An arginine sits on a helix of the death domain of human ankyrin-1, a positive charge with acidic neighbors on either side. It offers a binder a charged tip to pair with and a long side chain to lie against. We will follow an antibody Fv as it is mutated against this site. All the structures and binding outcomes here come from a predictive model, not from measurement.

Here is the target: AEMKMAVISEHLGLSWAELARELQFSVEDINRIRVENPNSLLEQSVALLNLWVIREGQNANMENLYTALQSIDRGEIVNMLEGSG

And here is the starting antibody: VH: QVQLVQSGAEVKKPGASVKVSCKASGYTFTSYYMHWVRQAPGQGLEWMGYINPKSGDTKYHQNFKDRVTMTRDTSISTAYMELSRLRSDDTAVYYCARGFLEPIGGIAFEYWGQGTTVTVSS VL: DIVMSQSPSSLSASVGDRVTITCKSSQSLKIKYGFVNLLAWYQQKPGKSPKLLIYWASKRASGVPDRFSGSGSGTDFTLTISSLQPEDFATYYCQQSLTSTTFGQGTKLEIK

The predicted pose of the binder on its target:
């Protein structure tokens, strides 16, 4: 699961902010992530995912994250992680 | 900009109660947990608990669970901490604190109130 | 509670010195699925509220000078001040937030 989170963060690129909104982070949260991680989409993506895991705690699960990725039209990342082939 | 402004100093006798307020501004009050931390003179920081201002749900540290009540009034963006059956060792500065980057607490506290000194003496 | 132990309890140093303060936790502070440790460092001057320096063990908070750095993982963490300035004499606390919140007992940094 840690490896899967790393792969997601590496492939999100500009979509990390859209994922954040889908995961119900506010515009304020997104702006603060940008301020704290200037000029690095990877660091911004990692920060988002860490904040999501912290917020969800024991309720964090990969299926909810996969659903969110599909909702923002990034289901190819899910296929990459769960594909057989 | 985020501000947490606390009520003024209190002097109390043992056995009394104190209620400290923390008025928040510069952010959406219900989106972030509010924590309370105290510091006795010359001592370190002691976490007391939190409140989720959206739901009103609380979590208290075991040392305070029988004597502390945390509440809020969302209409005026204000959190409250009430400590009852005060003892002389409750003399401390009481802080409210809010996290940064997250809607729920327990991570790090970038924003702190100025502190409220509560003195308990006979 | 997760117990946080700081060392040293106090130290004296001169302007320009490199200073290291350590913090040990009774359990790992690494989060589920993430690469981050829920460990923060604070500076506190007499009569003032604590000021956040470092979060997630190694990330500097906004406005914090780059002479402050945090490192470590799991149970062992370090705050380093690379070149001490006059304004850095204060008490420093570590804090875990994995379960509830607990603080270390503090490290007082005094001018020599």
């Amino acid at each position: 699961a840690e490896m899967k989170m790393a792969v997601i963060s590496e492939h999100l690129g500009l979509s990390w902010a859209e994922l954040a909104r889908e995961l119900q982070f506010s515009v304020e949260d997104i702006n603060r992530i940008r301020v704290e991680n200037p000029n690095s989409l990877l660091e911004q993506s990692v920060a988002l995912l860490n904040l999501w895991v912290i917020r969800e705690g024991q309720n964090a699960n990969m299926e909810n994250l996969y659903t969110a990725l599909q909702s923002i039209d990034r289901g190819e990342i899910v296929n990459m992680l769960e594909g057989s082939g | 900009q985020v501000q947490l402004v606390q009520s003024g100093a209190e002097v109390k006798k043992p056995g009394a109660s104190v209620k400290v307020s923390c008025k928040a501004s510069g952010y959406t009050f219900t989106s972030y947990y509010m924590h309370w931390v105290r510091q006795a003179p010359g001592q370190g920081l002691e976490w007391m608990g939190y409140i989720n201002p959206k739901s009103g749900d609380t979590k208290y540290h075991q040392n305070f669970k029988d004597r502390v009540t945390m509440t809020r009034d969302t209409s005026i963006s204000t959190a409250y901490m009430e400590l009852s059956r005060l003892r002389s060792d409750d003399t401390a500065v009481y802080y409210c604190a809010r996290g940064f980057l997250e809607p729920i607490g327990g991570i790090a506290f970038e924003y702190w109130g100025q502190g409220t000194t509560v003195t308990v003496s006979s | 509670d997760i117990v946080m132990s700081q060392s040293p309890s106090s130290l004296s140093a001169s302007v320009g010195d490199r200073v290291t303060i350590t913090c040990k936790s009774s359990q790992s502070l690494k989060i589920k699925y993430g690469f981050v440790n829920l460990l923060a460092w604070y500076q506190q001057k007499p009569g003032k509220s604590p000021k956040l320096l470092i979060y997630w063990a190694s990330k500097r908070a906004s406005g914090v000078p780059d002479r402050f750095s945090g490192s470590g993982s799991g149970t062992d963490f370090t705050l380093t001040i690379s070149s001490l300035q006059p304004e850095d004499f204060a008490t420093y606390y570590c804090q875990q937030s994995l379960t509830s919140t607990t603080f270390g007992q503090g490290t007082k940094l005094e001018i020599k």

Numbering runs sequentially along each chain. I always mark antibody residues as heavy or light, so any other residue is the target's.

Our arginine is R32. At the start, heavy E110 forms a salt bridge with it, while heavy F100 and heavy L101, also in CDR-H3, rest against it. The acids around it are E28, D29 and E36. Further along, light W56 in CDR-L2 covers A47, N50, L51 and I54, and CDR-L1 reaches over V53 to the loop around A60. This design is our first running best.

We begin with heavy P103S + light F35L + light A61L, and predicted affinity rises sharply. In CDR-L1, the phenylalanine at light 35 touches A6, whereas leucine settles among M5, N50 and V53, a largely nonpolar patch that plausibly suits it. Heavy S103 mostly gives up the proline's contact with R55, and the backbone of heavy E102 gains a hydrogen bond to D29. Light L61 only grazes R32 and E36. We cannot divide the credit, and all three mutations enter the running best.

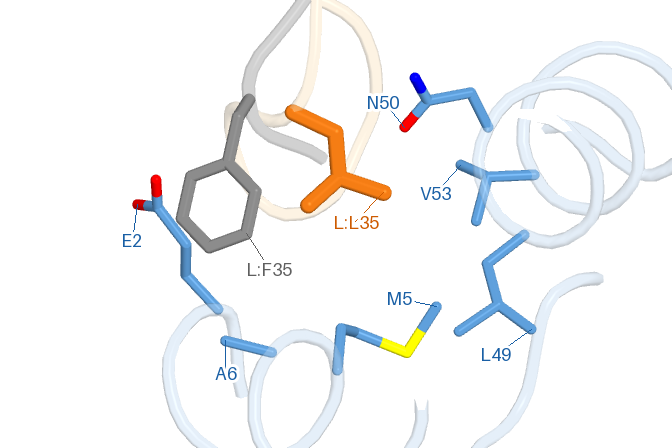
Light F35L beside M5, A6, N50 and V53, with the old side chain gray, the new one orange and target residues blue. Only one of the repeated predictions is pictured each time, with dashes for its possible hydrogen bonds; the discussion ignores those that don't recur across predictions.

Next, heavy F100N on its own is predicted to impair binding. The phenylalanine lies against R32 and E36, while the small, polar asparagine hardly reaches R32. Losing the ring's broad surface is the likely cost.

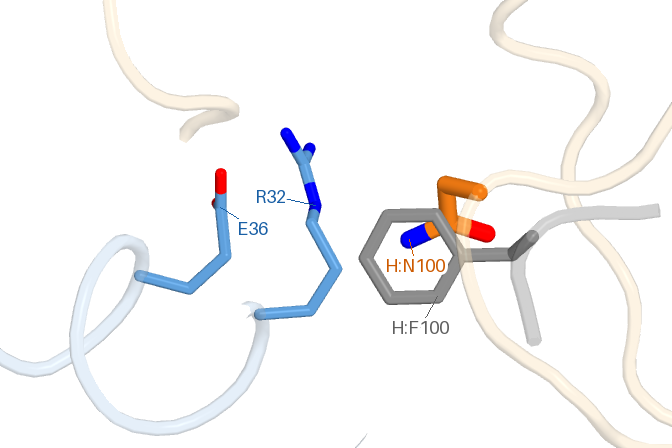
Heavy F100N with R32 and E36.

What about heavy Y111E + light Y55H + light L61H? This variant is less likely to bind, by the model. Light Y55, a framework residue, hydrogen-bonds to E36, and the shorter histidine does not. Heavy 111 loses a faint contact with R32, and light 61 stays peripheral. The missing bond is a reasonable suspect, though light S62 also loses its backbone bond to E36.

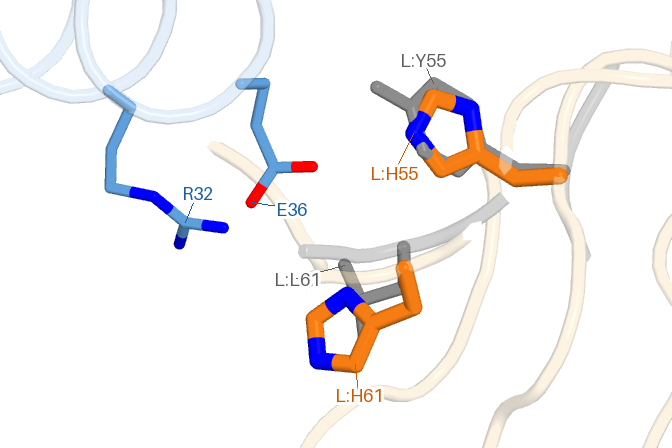
Light L61H and light Y55H near R32 and E36.

The combination heavy E110W + light L35S + light R60K is computed to be unfavorable. Tryptophan cannot keep the salt bridge to R32, and serine leaves the patch of M5, N50 and V53. Light 60 just brushes E36 either way. A charge pair and nonpolar packing disappear together, and either could account for the result.

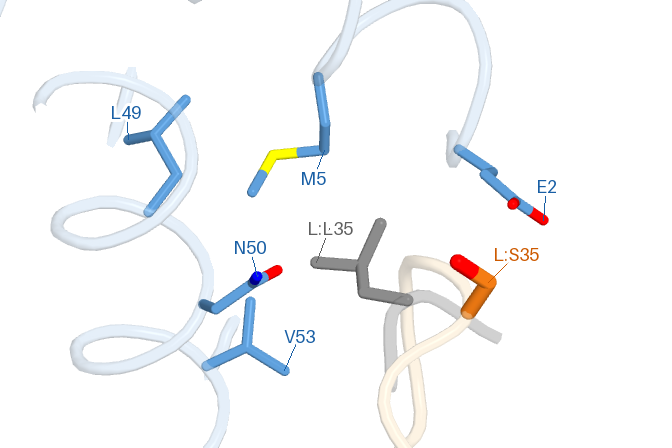
Light L35S with E2, M5, N50 and V53.

With heavy Y32N + light L35Y + light L61Y, predicted affinity falls. Heavy 32, in CDR-H1, loses its hydrogen bond to E28. The tyrosine at light 35 keeps N50 but trades M5 and V53 for A6 and V46, recalling the original phenylalanine, so perhaps a ring fits poorly where leucine sits. Light 61 remains at the margin.

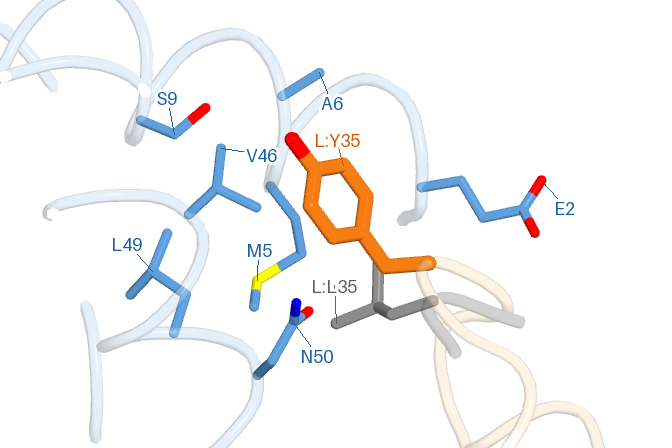
Light L35Y among M5, A6, V46 and N50.

Now take heavy F100W + heavy E110W + light Y33K, which is predicted to destabilize the complex. Both tryptophans lie against R32, but the salt bridge is gone. Light Y33 touches A1, V53, A60 and M62 and hydrogen-bonds to the backbone of A60, and lysine exchanges all that for contact with E2. The added aromatic surface apparently cannot repay these losses.

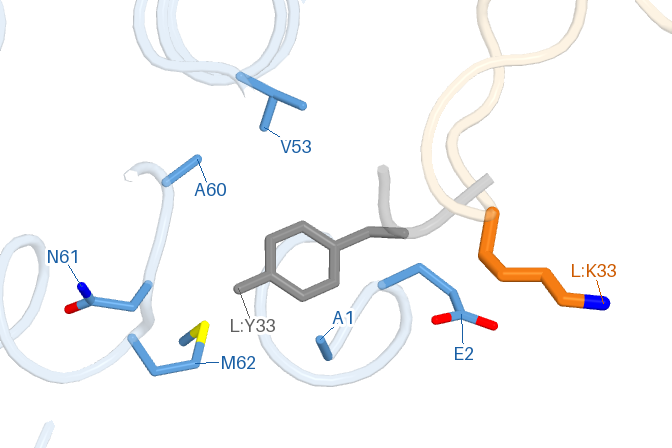
Light Y33K with A1, E2, V53, A60 and M62.

A single mutation in CDR-L1, light G34H, is predicted to improve binding. The glycine only skims E2, and the histidine has no lasting contact with the target, although heavy I104 now meets R55. The local contacts do not explain the gain; replacing a flexible glycine may steady the loop. Light H34 joins the running best.

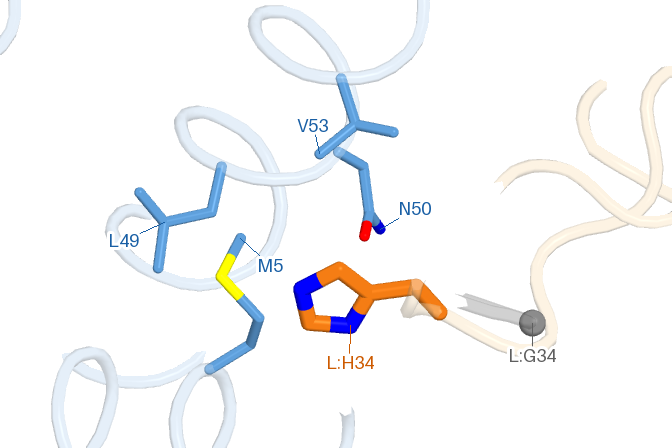
Light G34H, shown with M5, L49, N50 and V53.

On that background, light K32W + light H34L + light W56T makes predicted affinity fall steeply. Light K32 hydrogen-bonds to the backbone of Q58 and A60, whereas tryptophan there leans on A1. Threonine at light 56 abandons nearly all the helical surface that the large ring covers. Light L34 picks up N50 and V53, but that seems too little to compensate.

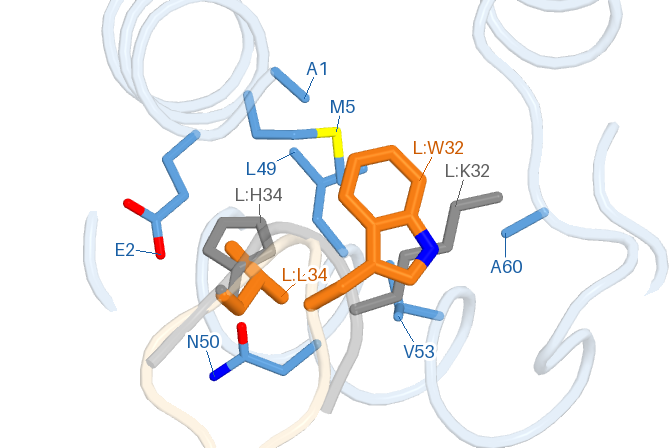
Light K32W and light H34L with A1, N50, V53 and A60.

In CDR-H3, heavy L101F + heavy E102A + heavy G106I is computed to be favorable. Phenylalanine keeps the leucine's contacts with R32 and L51 and adds D29. Alanine preserves the backbone hydrogen bond to D29 while removing a negative charge beside that acid. Heavy 106 has no steady contact before or after. Relief of repulsion is an attractive explanation, though this variant does not isolate it. We carry all three forward.

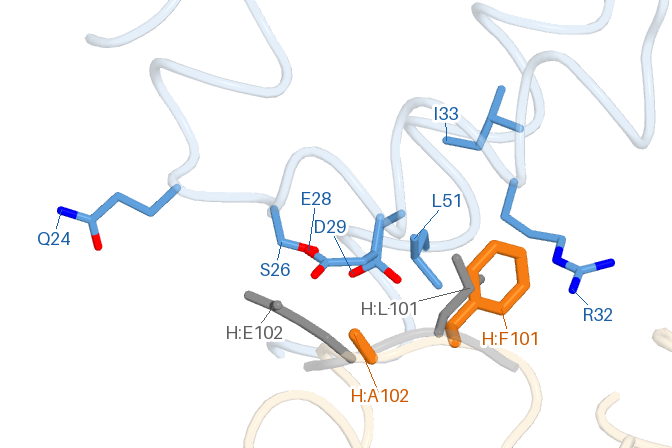
Heavy L101F and heavy E102A near E28, D29, R32 and L51.

From there, heavy A102P + light Y33G + light H34G is far less likely to bind, by the model. Proline touches E28 and D29, but it has no backbone NH, and the hydrogen bond to D29 disappears. Glycine at light 33 loses the tyrosine's extensive packing and its bond to A60. Adjacent glycines may also loosen CDR-L1.

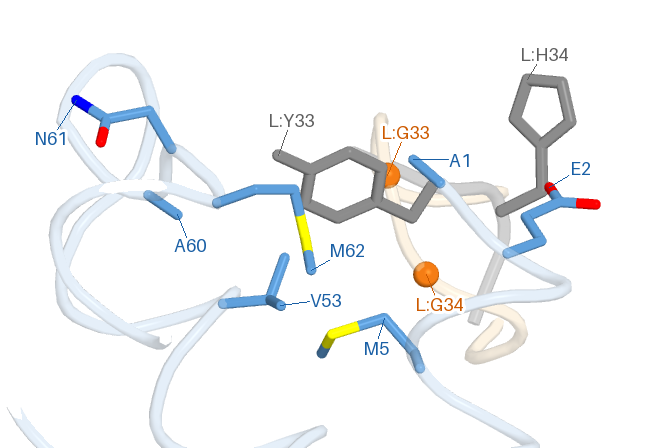
Light Y33G and light H34G with A1, M5, V53, A60 and M62.

For heavy F100N + heavy S103P + light H34G, the prediction is a strongly destabilized complex. In the running best, heavy S103 touches F25 and bonds to D29 through both backbone and side chain. Proline can donate neither bond and lies against L51 and R55 instead. The variant also removes the ring beside R32 and undoes the histidine at light 34, so the blame is probably shared.

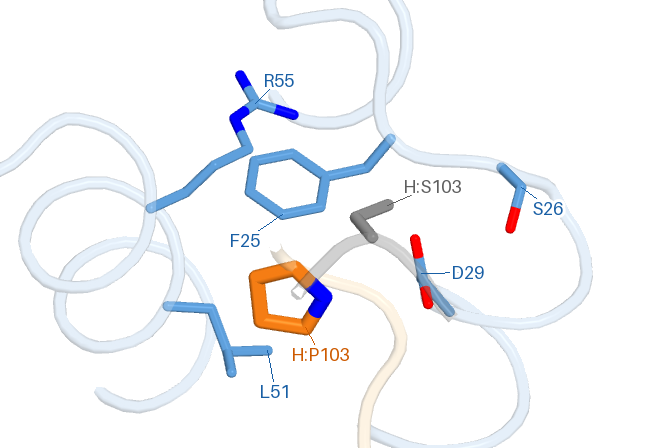
Heavy S103P with F25, D29, L51 and R55.

Then comes heavy F100K + light W56L + light L61E, predicted to impair binding severely. The lysine forms a salt bridge with E36 but brings positive charge close to R32, and the glutamate puts negative charge beside E36. With opposite charges so close on the target, it is hard to approach just one. Meanwhile, leucine at light 56 loses A47 and N50 and scarcely reaches I54.

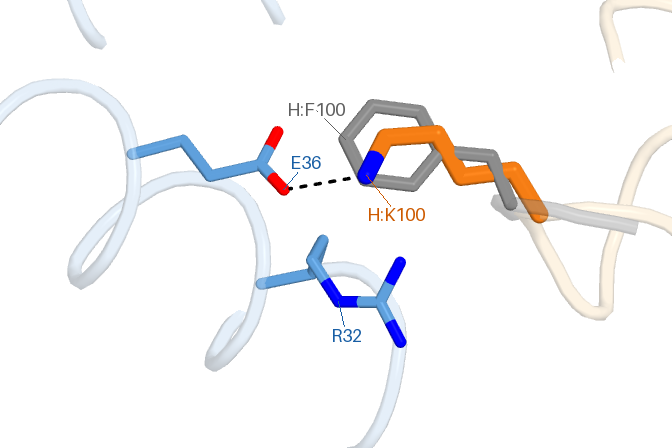
Heavy F100K near R32 and E36.

Predicted affinity falls a long way with heavy S103G + light K32P + light H34G. Glycine at heavy 103 loses F25 and the bonds to D29. Proline at light 32 touches V53 but forfeits the lysine's hydrogen bonds to Q58, A60 and N61. Polar anchors thus vanish on both chains, and the glycine at light 34 may add to the cost.

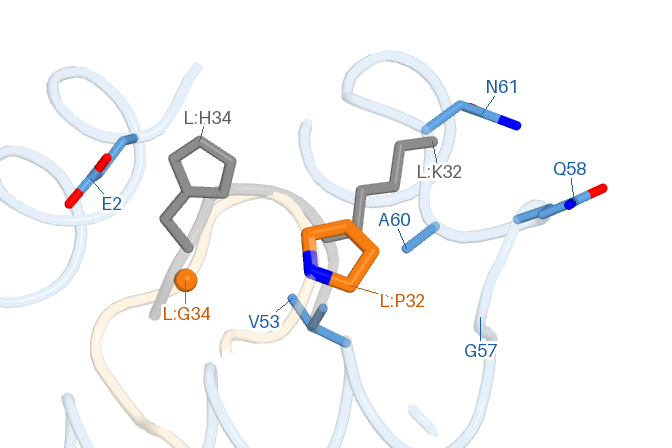
Light K32P and light H34G with V53, Q58, A60 and N61.

Heavy F100H, alone, leaves predicted affinity about where it is. Histidine loses the phenylalanine's packing and only grazes R32, much as asparagine does, so these contacts do not explain the different outcomes. A flat ring may be enough here, or a new hydrogen bond from light S62 to E36 may compensate. The running best keeps phenylalanine.

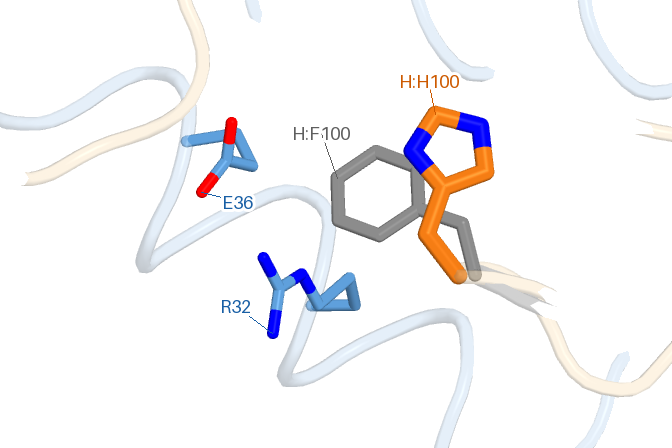
Heavy F100H beside R32 and E36.

Consider heavy T28N + heavy R98D + heavy A102E, which is computed to be unfavorable. Heavy 28 loses a faint contact with E28, and heavy 98 no longer holds a positive charge near R32. The glutamate at heavy 102 gains a hydrogen bond to S26 but sits close to both E28 and D29. That fits our suspicion that an acid is unwelcome here, without proving it.

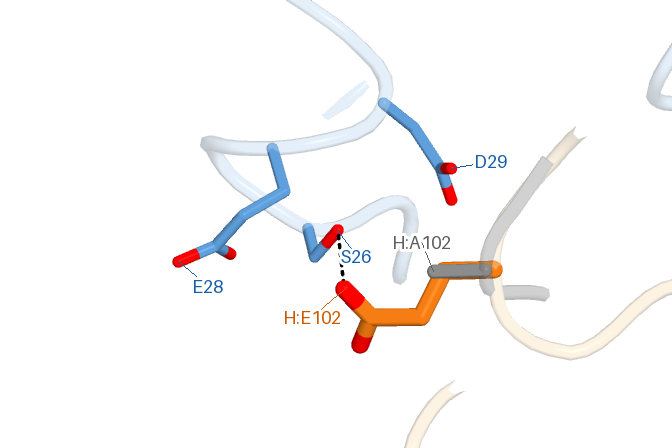
Heavy A102E with S26, E28 and D29.

With heavy S31R, the antibody is about as likely to bind as before, by the model. This CDR-H1 serine hydrogen-bonds to E28, and arginine replaces that with packing and a salt bridge. The cost of ordering and desolvating a long, charged side chain may cancel the benefit. Serine stays.

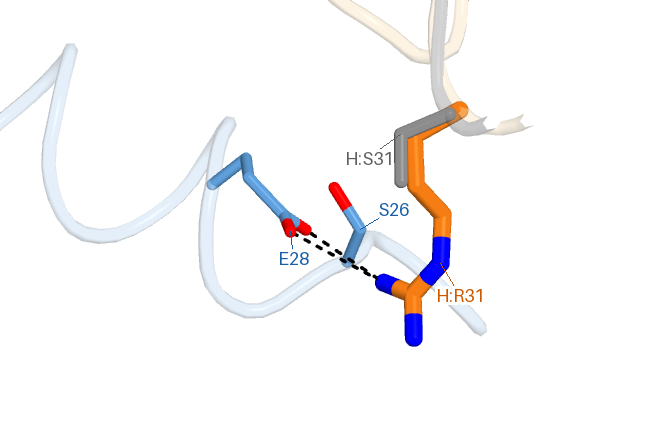
Heavy S31R near S26 and E28.

Heavy A102H is computed to be roughly neutral. Histidine retains the backbone bond to D29 and adds contact with S26 and D29, while heavy S31 and heavy Y32 let go of E28. The position appears to have room for a larger side chain without rewarding it, and alanine remains.

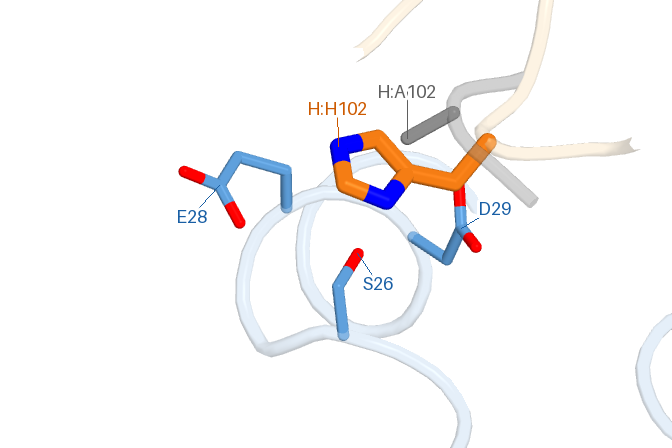
Heavy A102H beside S26, E28 and D29.

Next door, heavy F101T makes little difference to predicted affinity. Threonine keeps L51 but loses the ring's contacts with D29 and R32. Those contacts look dispensable, which suggests that the earlier gain in this loop owes more to heavy E102A or heavy G106I. The running best is unchanged.

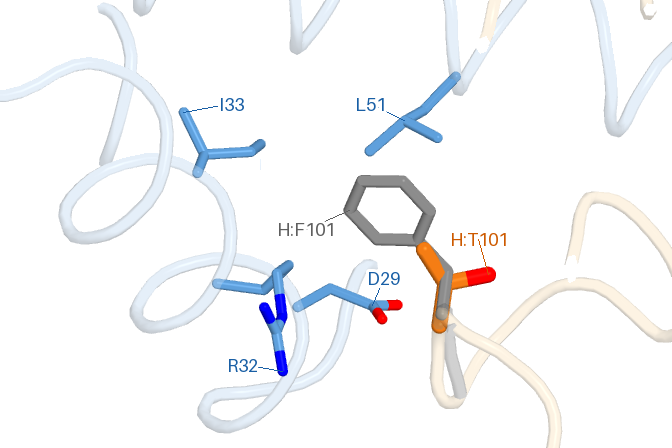
Heavy F101T with D29, R32, I33 and L51.

The variant heavy F100N + light K32P + light L61A is predicted to destabilize the complex. Heavy N100 makes a backbone hydrogen bond to R32 but lacks the ring's packing. Light P32 again swaps the bonds to Q58, A60 and N61 for contact with V53, and light A61 hardly meets the target. The first two mutations are the likelier causes.

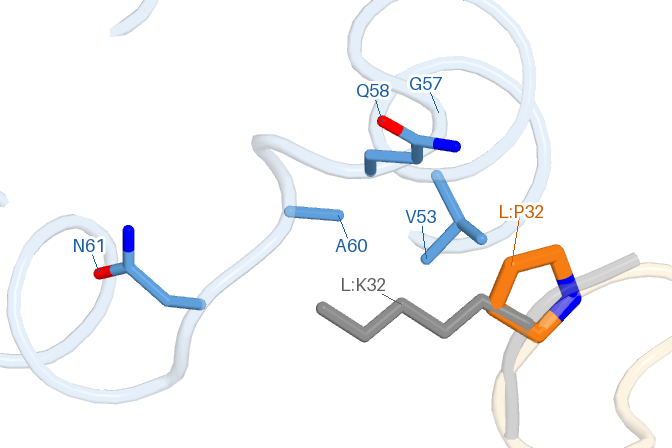
Light K32P with V53, G57, Q58, A60 and N61.

The best design overall therefore carries heavy L101F + heavy E102A + heavy P103S + heavy G106I + light G34H + light F35L + light A61L. Its predicted binding is far better than the starting antibody's, and the model is confident in its interface.

Here is its sequence: VH: QVQLVQSGAEVKKPGASVKVSCKASGYTFTSYYMHWVRQAPGQGLEWMGYINPKSGDTKYHQNFKDRVTMTRDTSISTAYMELSRLRSDDTAVYYCARGFFASIGIIAFEYWGQGTTVTVSS VL: DIVMSQSPSSLSASVGDRVTITCKSSQSLKIKYHLVNLLAWYQQKPGKSPKLLIYWASKRLSGVPDRFSGSGSGTDFTLTISSLQPEDFATYYCQQSLTSTTFGQGTKLEIK

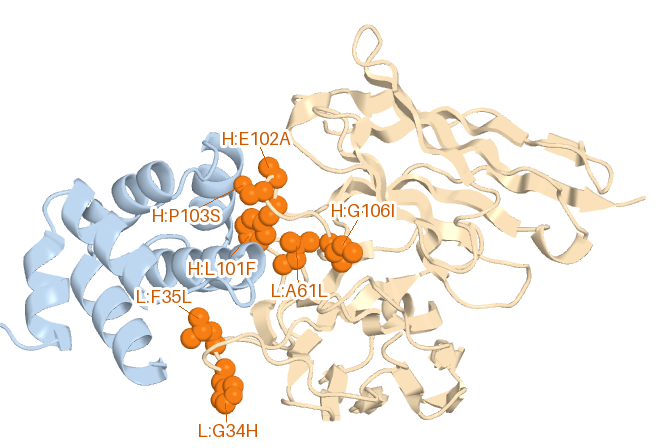
The whole final complex, with the target pale blue, the binder pale orange and side chains that differ from the start as orange spheres.

So what does this target want from a binder? Around R32, the predictions favor an acid at heavy 110 and a ring, phenylalanine or histidine, at heavy 100. Beside D29, they favor a nonacidic residue with a free backbone NH at heavy 102 and a hydrogen-bonding serine at heavy 103. Heavy 31 and heavy 101 are more forgiving.

On the light chain, they favor lysine at light 32 and tyrosine at light 33 against the A60 loop, histidine over glycine at light 34, and leucine at light 35 against M5 and V53. Light Y55 supplies a hydrogen bond to E36, and light W56 a broad cover for A47, N50 and I54.

Many of these preferences rest on mutations made together, so hold them as inferences. The designs that fare worse in prediction strip away aromatic contacts, put proline where hydrogen bonds are made, or bring new like charges up to the cluster of E28, D29, R32 and E36.